Study Problems: A Nanobody Against a Bacterial Thioesterase

The target is a thioesterase domain-containing protein from Rhodobacterales, possibly one domain of a longer chain. Thioesterases cleave thioester bonds.

Target sequence: MQGDKSKFAEQFINLIPHCQALGMKLTGIGEGVAEMELPYSEQIVGDPETGVVHGGAVSALMDTCCGAAAMSHPSSPSGTATIDLRIDYMRAATPGQAIRTRAECYHITRSVAFVRATALDDDPNQPVATATGAFTVERR

The binder is a nanobody, a single antibody domain that usually grips its target through three loops, CDR1, CDR2 and CDR3. Residues are numbered sequentially along each chain shown.

Starting nanobody: QVQLVESGGGLVQAGGSLRLSCAASGSISLVISIGWYRQAPGKQRELVAAIAFGGYIVYADSVKGRFTLSRDNAKNTVYLQMNSLKPEDTAVYYCNVEKRDEYWGQGTQVTVSS

Here is the predicted structure of the unmutated complex.
Amino acid sequence: MQGDKSKFAEQFINLIPHCQALGMKLTGIGEGVAEMELPYSEQIVGDPETGVVHGGAVSALMDTCCGAAAMSHPSSPSGTATIDLRIDYMRAATPGQAIRTRAECYHITRSVAFVRATALDDDPNQPVATATGAFTVERR
Amino acid sequence: QVQLVESGGGLVQAGGSLRLSCAASGSISLVISIGWYRQAPGKQRELVAAIAFGGYIVYADSVKGRFTLSRDNAKNTVYLQMNSLKPEDTAVYYCNVEKRDEYWGQGTQVTVSS
Repeated sequence: MQGDKSKFAEQFINLIPHCQALGMKLTGIGEGVAEMELPYSEQIVGDPETGVVHGGAVSALMDTCCGAAAMSHPSSPSGTATIDLRIDYMRAATPGQAIRTRAECYHITRSVAFVRATALDDDPNQPVATATGAFTVERR
Repeated sequence: QVQLVESGGGLVQAGGSLRLSCAASGSISLVISIGWYRQAPGKQRELVAAIAFGGYIVYADSVKGRFTLSRDNAKNTVYLQMNSLKPEDTAVYYCNVEKRDEYWGQGTQVTVSS
């Protein structure tokens, strides 16, 4: 059905070239929170012997999700850009499993959104990575 | 898995009003979009109204000013208030939730007689 291919999740992905290139999916958004998923694929593998996902793919996923969280804040920012994002890589993601991230804008000022995020594979108790950072805020 | 149950459809005369409800079996507070689509006989399914990206409301041009979409997150329910109904609004109305997966209700018939 032609309307299904223009769904809102697809519109989000089509606006962000890194999301398309790596196969990222938006899975939830609102109230300063965003959730995204990175399906496992060979193009994101960093170590072909072990199948371990490249850290750059994890960082791209978390940075994108944090920006989406900031954009979904109830104060309705018109734009954001990363100022900094510190990512602590706690363990390798399990090969074959998708990586899911949840990001939250936990504080926002006139000009800065403060964000945090966690990335998980199928194990909900042992994060793959965590992040904290700040994004610029544009307002109209 | 999210189950969606529509209610509130029926037969109404032109100029009348109906309120559609869609009860979800799970939380709707963190969805990509939630709203209503419709399909008239012989036509493709079209968007009627949706809440997207955490609060952005979109209406089809043909229903703007007549239909109002709202939601109650505590009850996991979305509502479509349809006023000033026209015969061309006759269709099956489907509730839709877009999350990791896409979920549809079974539809509720709205028939507007002239």

The site combines a helical stretch of the target, from Lys5 to Leu15, with strands running from Leu26 to Glu37. Much of it is greasy: Phe8, Phe12, Leu15, Leu26, Ile29 and Val33. Charge sits nearby on Glu31, Glu35, Glu37 and Arg100. In the starting model, CDR1 and CDR2 cover Phe8 and the strands, while CDR3 reaches Ala9, Thr27 and Glu37.

Every structure, gain, loss and null result below is a computed estimate, not a laboratory measurement. Each step tests one swap on the incumbent, the best design so far.

Step 1. Problem: True or false: Ala50Val, in CDR2, makes the nanobody a weaker binder of the thioesterase. Solution: True; it is predicted to become much weaker, and the starting design remains the incumbent. The nanobody's Ala50 rests against the target's Phe8. With Val50 the model no longer settles on a reliable placement, so there are no new contacts to read. Probably the small alanine fits against this ring and the bulkier valine does not.

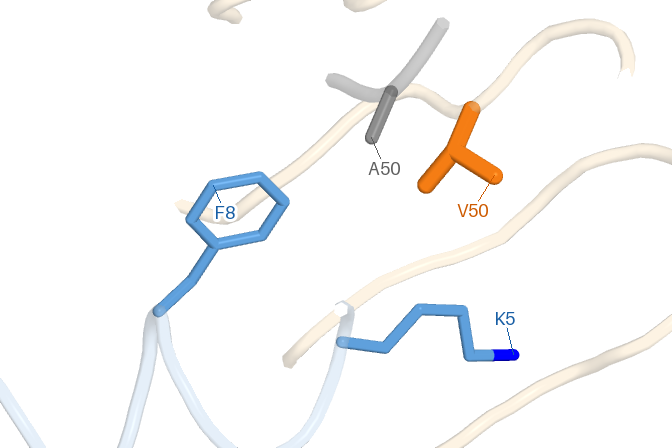
Close-up of Ala50Val with the target's Lys5 and Phe8; the old side chain is gray, the new one orange and the target's residues blue. In every panel, a dashed line is a polar contact in that particular model; the discussion ignores those that don't recur across predictions.

Step 2. Problem: Predict the outcome of Glu98Trp, in CDR3, on complex formation with the target. Solution: Complex formation is predicted to be strongly disfavoured, and the incumbent stays. Glu98 touches the target's Ala9, and its side chain hydrogen-bonds to that residue's backbone. The model finds no dependable position for Trp98. A likely reason is that tryptophan replaces a compact acid with a large, uncharged ring system that cannot stand in for it.

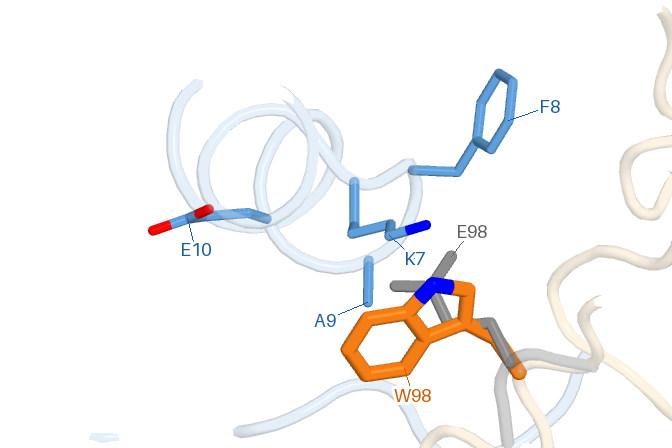
Close-up of Glu98Trp, the variant laid onto the earlier design's pose, with the target's Lys7, Phe8, Ala9 and Glu10.

Step 3. Problem: Would Glu98Tyr, at the same CDR3 position, likely compromise the nanobody's hold on the target? Solution: Yes, very likely; the predicted loss is large, and the incumbent is kept. The same hydrogen bond to the backbone of the target's Ala9 is at stake, and again the variant has no trustworthy pose. Tyrosine has a polar hydroxyl, but it is bulky and lacks glutamate's negative charge, which may be why it is no substitute.

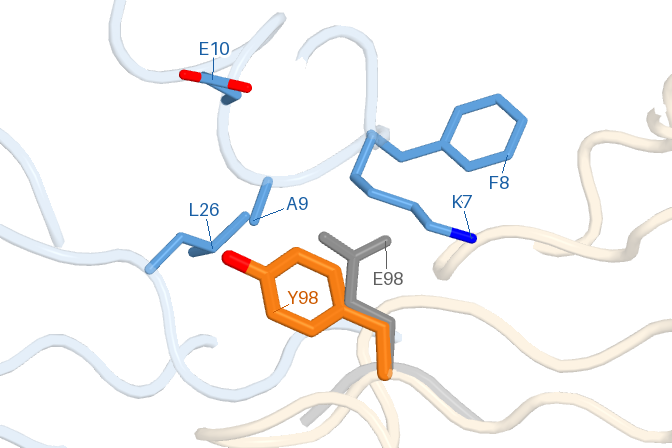
Close-up of Glu98Tyr, the variant laid onto the earlier design's pose, with the target's Lys7, Phe8, Ala9, Glu10 and Leu26.

Step 4. Problem: True or false: Leu30Lys, in CDR1, makes the nanobody a weaker binder of the target. Solution: True; the prediction is a much weaker binder, and the swap is dropped. Leu30 lies against the target's Gly28, Ile29, Val33 and Glu35. Lys30 leaves the model without a convincing arrangement. Glu35 might seem to invite a positive charge, but the surroundings also include Ile29 and Val33, and a charged side chain probably pays too much to be buried beside them.

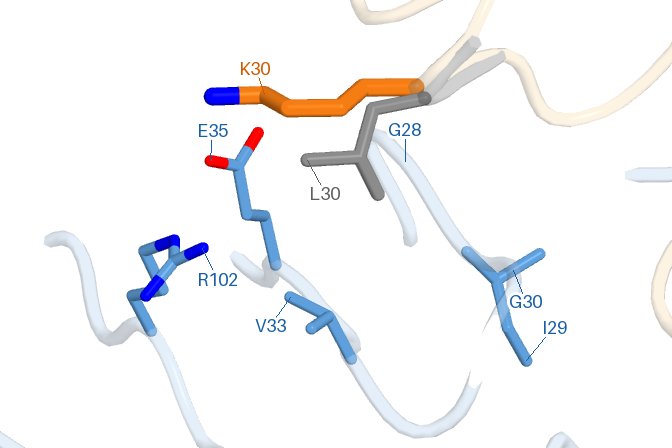
Close-up of Leu30Lys, the variant laid onto the earlier design's pose, with the target's Gly28, Ile29, Val33 and Glu35.

Step 5. Problem: Predict the outcome of Ser29Lys, in CDR1, on complex formation with the target. Solution: Complex formation is predicted to be favoured, so the design with Lys29 becomes the incumbent. Ser29 makes only marginal contact with the target's Ile29. Lys29 instead lies along the target's Glu31, and the nanobody's Phe53 also picks up contact with Ile29. The likely benefit is a longer, positively charged side chain beside an acidic one.

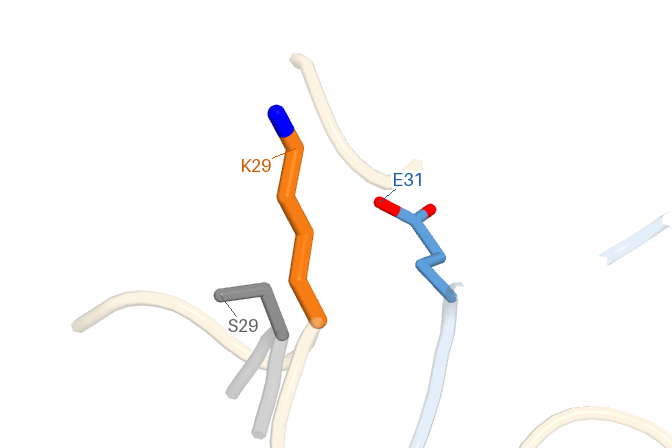
Close-up of Ser29Lys with the target's Glu31.

Step 6. Problem: Would Phe53Trp, in CDR2, likely compromise the hold of the nanobody on the target? Solution: Unlikely; the hold is predicted to tighten, and Trp53 is carried forward. Phe53 touches the target's Phe8, Leu26 and Ile29. Trp53 keeps Phe8, gives up the other two, and reaches Gln11, Phe12 and Leu15 on the helical side. Its side chain also hydrogen-bonds to the backbone of Phe8. Tryptophan probably suits this spot because it offers a larger aromatic surface plus a polar group that phenylalanine lacks.

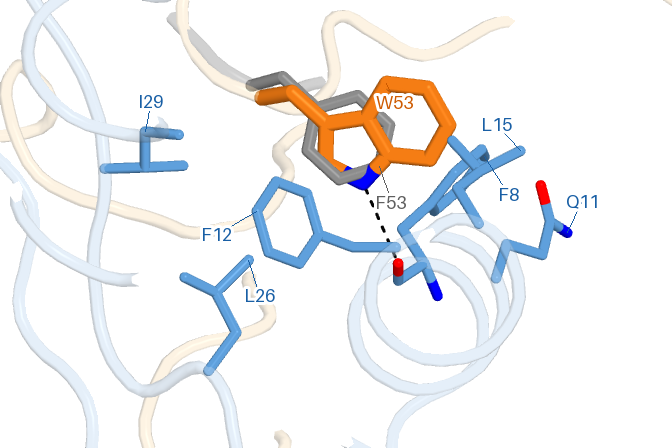
Close-up of Phe53Trp with the target's Phe8, Gln11, Phe12, Leu15, Leu26 and Ile29.

Step 7. Problem: True or false: Lys29Leu, in CDR1, makes the nanobody a weaker binder of the target. Solution: True; it is predicted to become weaker, though not drastically, and the incumbent keeps Lys29. Both side chains touch the target's Glu31, so contact alone does not separate them. What leucine lacks is the positive charge, which probably matters next to an acid. The nanobody's Asn73 also loses its hydrogen bond to Glu31.

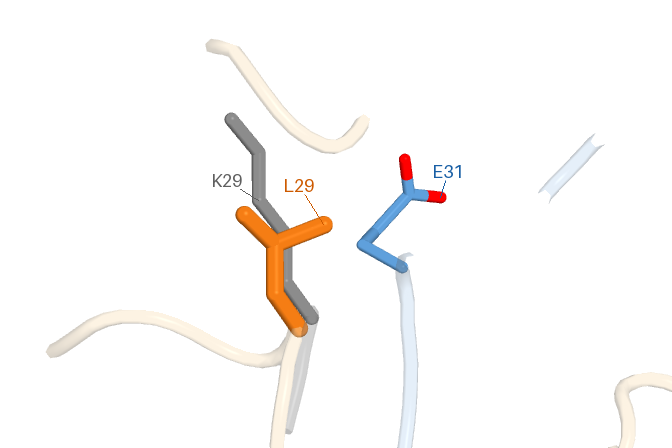
Close-up of Lys29Leu with the target's Glu31.

Step 8. Problem: Predict the outcome of Ser33Glu, in CDR1, on complex formation with the target. Solution: Complex formation is predicted to be strongly disfavoured, and the incumbent is unchanged. Ser33 is a small residue resting on the target's Phe8. For Glu33 the model offers no position worth trusting. Glutamate is both larger and charged, and either property could be unwelcome against an aromatic ring; this swap cannot tell them apart.

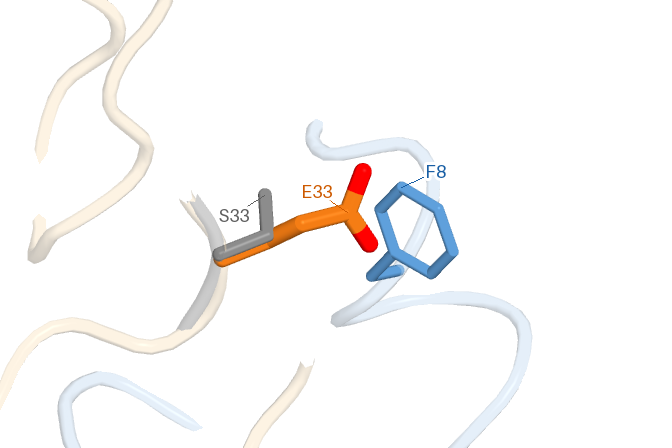
Close-up of Ser33Glu, the variant laid onto the earlier design's pose, with the target's Phe8.

Step 9. Problem: Would Ile32Val, in CDR1, likely compromise the nanobody's hold on the target? Solution: Unlikely; the hold is predicted to tighten, and Val32 joins the incumbent. Isoleucine and valine touch the same target residues, Phe8, Ala9, Leu26 and Thr27. The differences lie next door: Lys29 now forms a salt bridge with the target's Glu31, and the backbone of the nanobody's Val31 hydrogen-bonds with the backbone of the target's Ile29. Perhaps the slimmer side chain lets CDR1 settle better, but that is only an inference.

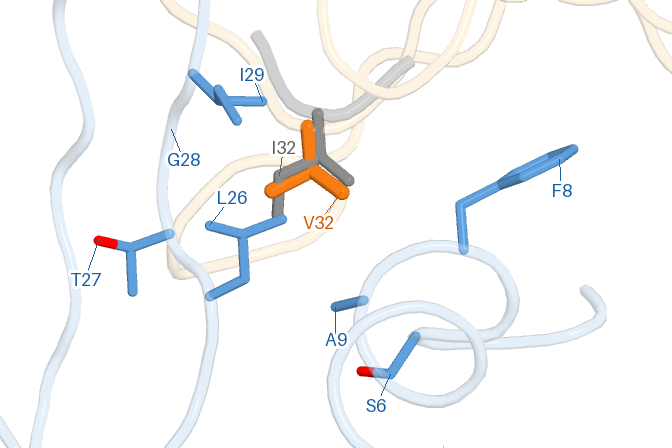
Close-up of Ile32Val with the target's Phe8, Ala9, Leu26, Thr27 and Ile29.

Step 10. Problem: True or false: Val32Thr, again in CDR1, makes the nanobody a weaker binder of the target. Solution: True; a much weaker binder is predicted, and Val32 stays. Valine sits among the target's Phe8, Ala9, Leu26 and Thr27, whereas Thr32 yields no reliable pose. The two side chains are close in size, so the likely culprit is polarity: threonine brings a hydroxyl into a mostly greasy pocket.

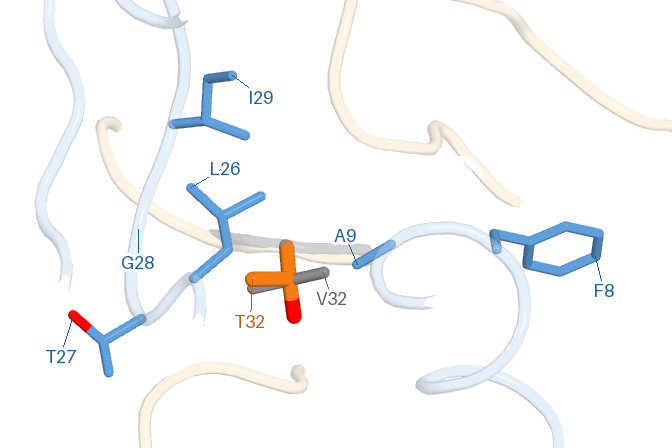
Close-up of Val32Thr with the target's Phe8, Ala9, Leu26, Thr27 and Ile29.

Step 11. Problem: Predict the outcome of Glu98Asp, in CDR3, on complex formation with the target. Solution: Complex formation is predicted to be strongly disfavoured, and the incumbent keeps Glu98. In this incumbent, Glu98 touches the target's Ser6 and Phe8, and its side chain hydrogen-bonds to the backbone of Phe8 and Ala9. Asp98 has no confident placement. Aspartate retains the negative charge but is shorter, so reach probably matters here as well as charge.

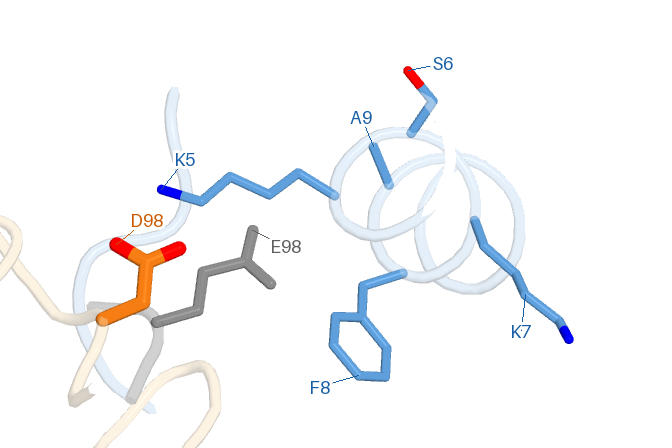
Close-up of Glu98Asp with the target's Lys5, Ser6, Lys7, Phe8 and Ala9.

Step 12. Problem: Would Leu30Tyr, in CDR1, likely compromise the hold of the nanobody on the target? Solution: Yes, very likely; the predicted loss is large, and Leu30 stays. Leucine's contacts with the target's Gly28, Ile29, Val33 and Glu35 give way to contacts with Gly30 and Val33, plus a backbone-to-backbone hydrogen bond with Ile29. Trp53 gains contact with Ile29, but Val31 loses its backbone bond to that residue, and the nanobody's Arg45 and Trp104 both leave the target's Met1. Tyrosine is probably too bulky to sit as leucine does.

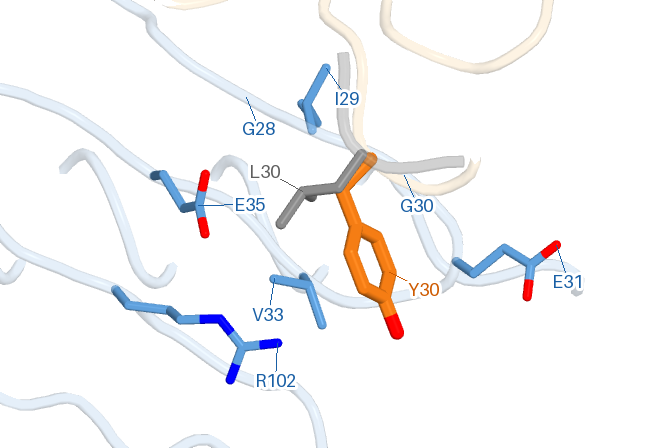
Close-up of Leu30Tyr with the target's Gly28, Ile29, Gly30, Val33 and Glu35.

Step 13. Problem: True or false: Ala52Leu, in CDR2, makes the nanobody a weaker binder of the target. Solution: True; it is predicted to become much weaker, and the incumbent is untouched. Ala52 rests on the target's Phe8, and Leu52 leaves the model with no placement to rely on. Leucine is greasy too, so the likelier problem is its size.

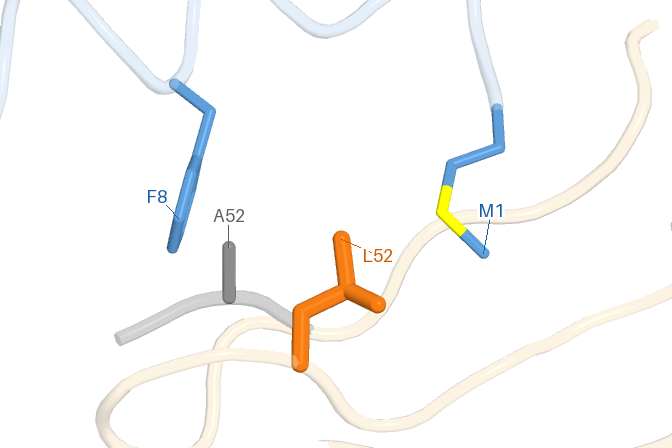
Close-up of Ala52Leu with the target's Met1 and Phe8.

Step 14. Problem: Predict the outcome of Leu30Val, in CDR1, on complex formation with the target. Solution: Complex formation is predicted to be favoured, and Val30 enters the incumbent. Valine touches the same target residues as leucine: Gly28, Ile29, Val33 and Glu35. Elsewhere the balance is mixed. Trp53 gains contact with Phe8, while Lys29 loses its salt bridge with Glu31, Arg45 leaves Met1 and Glu98 leaves Ser6. These contacts do not clearly explain the gain; they show only that a smaller greasy side chain is well tolerated.

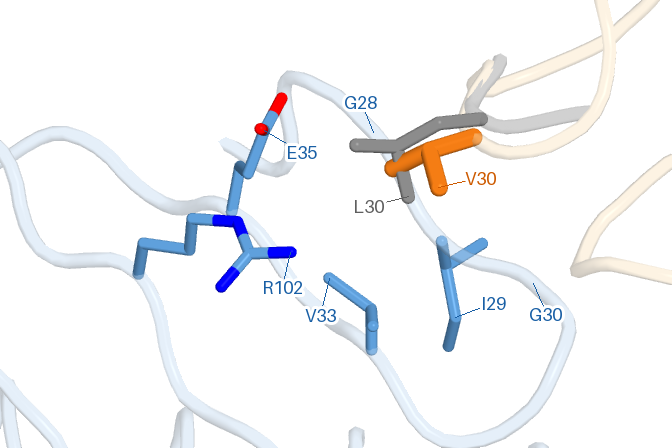
Close-up of Leu30Val with the target's Gly28, Ile29, Val33 and Glu35.

Step 15. Problem: Would Ala52Ile, in CDR2, likely compromise the nanobody's hold on the target? Solution: Yes, very likely; a large loss is predicted, and Ala52 stays. Ile52 still touches the target's Phe8, and Trp53 gains Ile13. However, the nanobody's Val32, Ser33 and Ala50 all lose their contact with Phe8. The bulkier side chain probably displaces its neighbours from the ring.

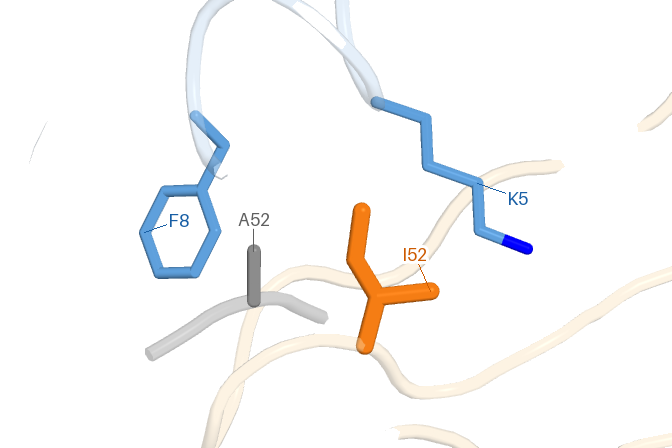
Close-up of Ala52Ile with the target's Lys5 and Phe8.

The last incumbent is therefore the best design overall. It carries Ser29Lys, Leu30Val, Ile32Val and Phe53Trp, and is predicted to bind far more strongly than the starting nanobody.

Final nanobody: QVQLVESGGGLVQAGGSLRLSCAASGSIKVVVSIGWYRQAPGKQRELVAAIAWGGYIVYADSVKGRFTLSRDNAKNTVYLQMNSLKPEDTAVYYCNVEKRDEYWGQGTQVTVSS

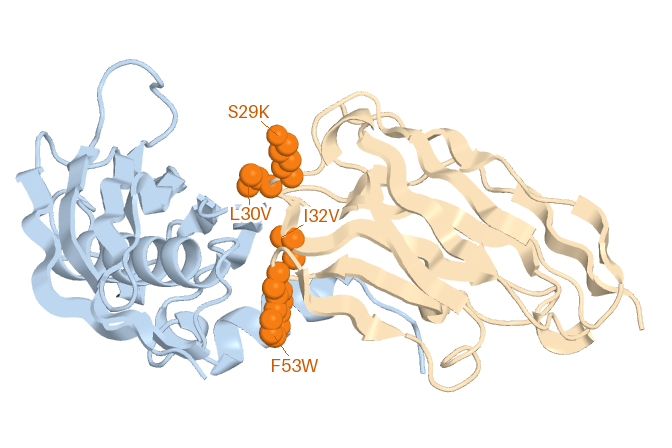
The whole final complex, with the target pale blue, the nanobody pale orange and the side chains that differ from the start shown as orange spheres.

What does this target want from a binder? The predictions favor a close, mostly greasy fit around the target's Phe8. Nanobody positions 50 and 52 should stay small: valine fails at 50, and both leucine and isoleucine fail at 52. Position 33 also does well with a small residue, and glutamate there is best avoided. Position 53 favors a broad aromatic, with tryptophan preferred to phenylalanine.

Along the strands, positions 30 and 32 favor valine. Lysine and tyrosine are poor choices at 30, as is threonine at 32. At position 29, beside the target's Glu31, lysine is preferred to both serine and leucine, which points to a positive charge, though its salt bridge comes and goes between models.

At position 98, glutamate outperforms tryptophan, tyrosine and aspartate, so both its acid and its length seem to count. Its contacts are not among the confident ones in the final model, however, so its role there is less certain. Arg100 in CDR3 keeps a salt bridge with the target's Glu37, but no swap tests it. Whether any of these designs binds in reality remains unknown.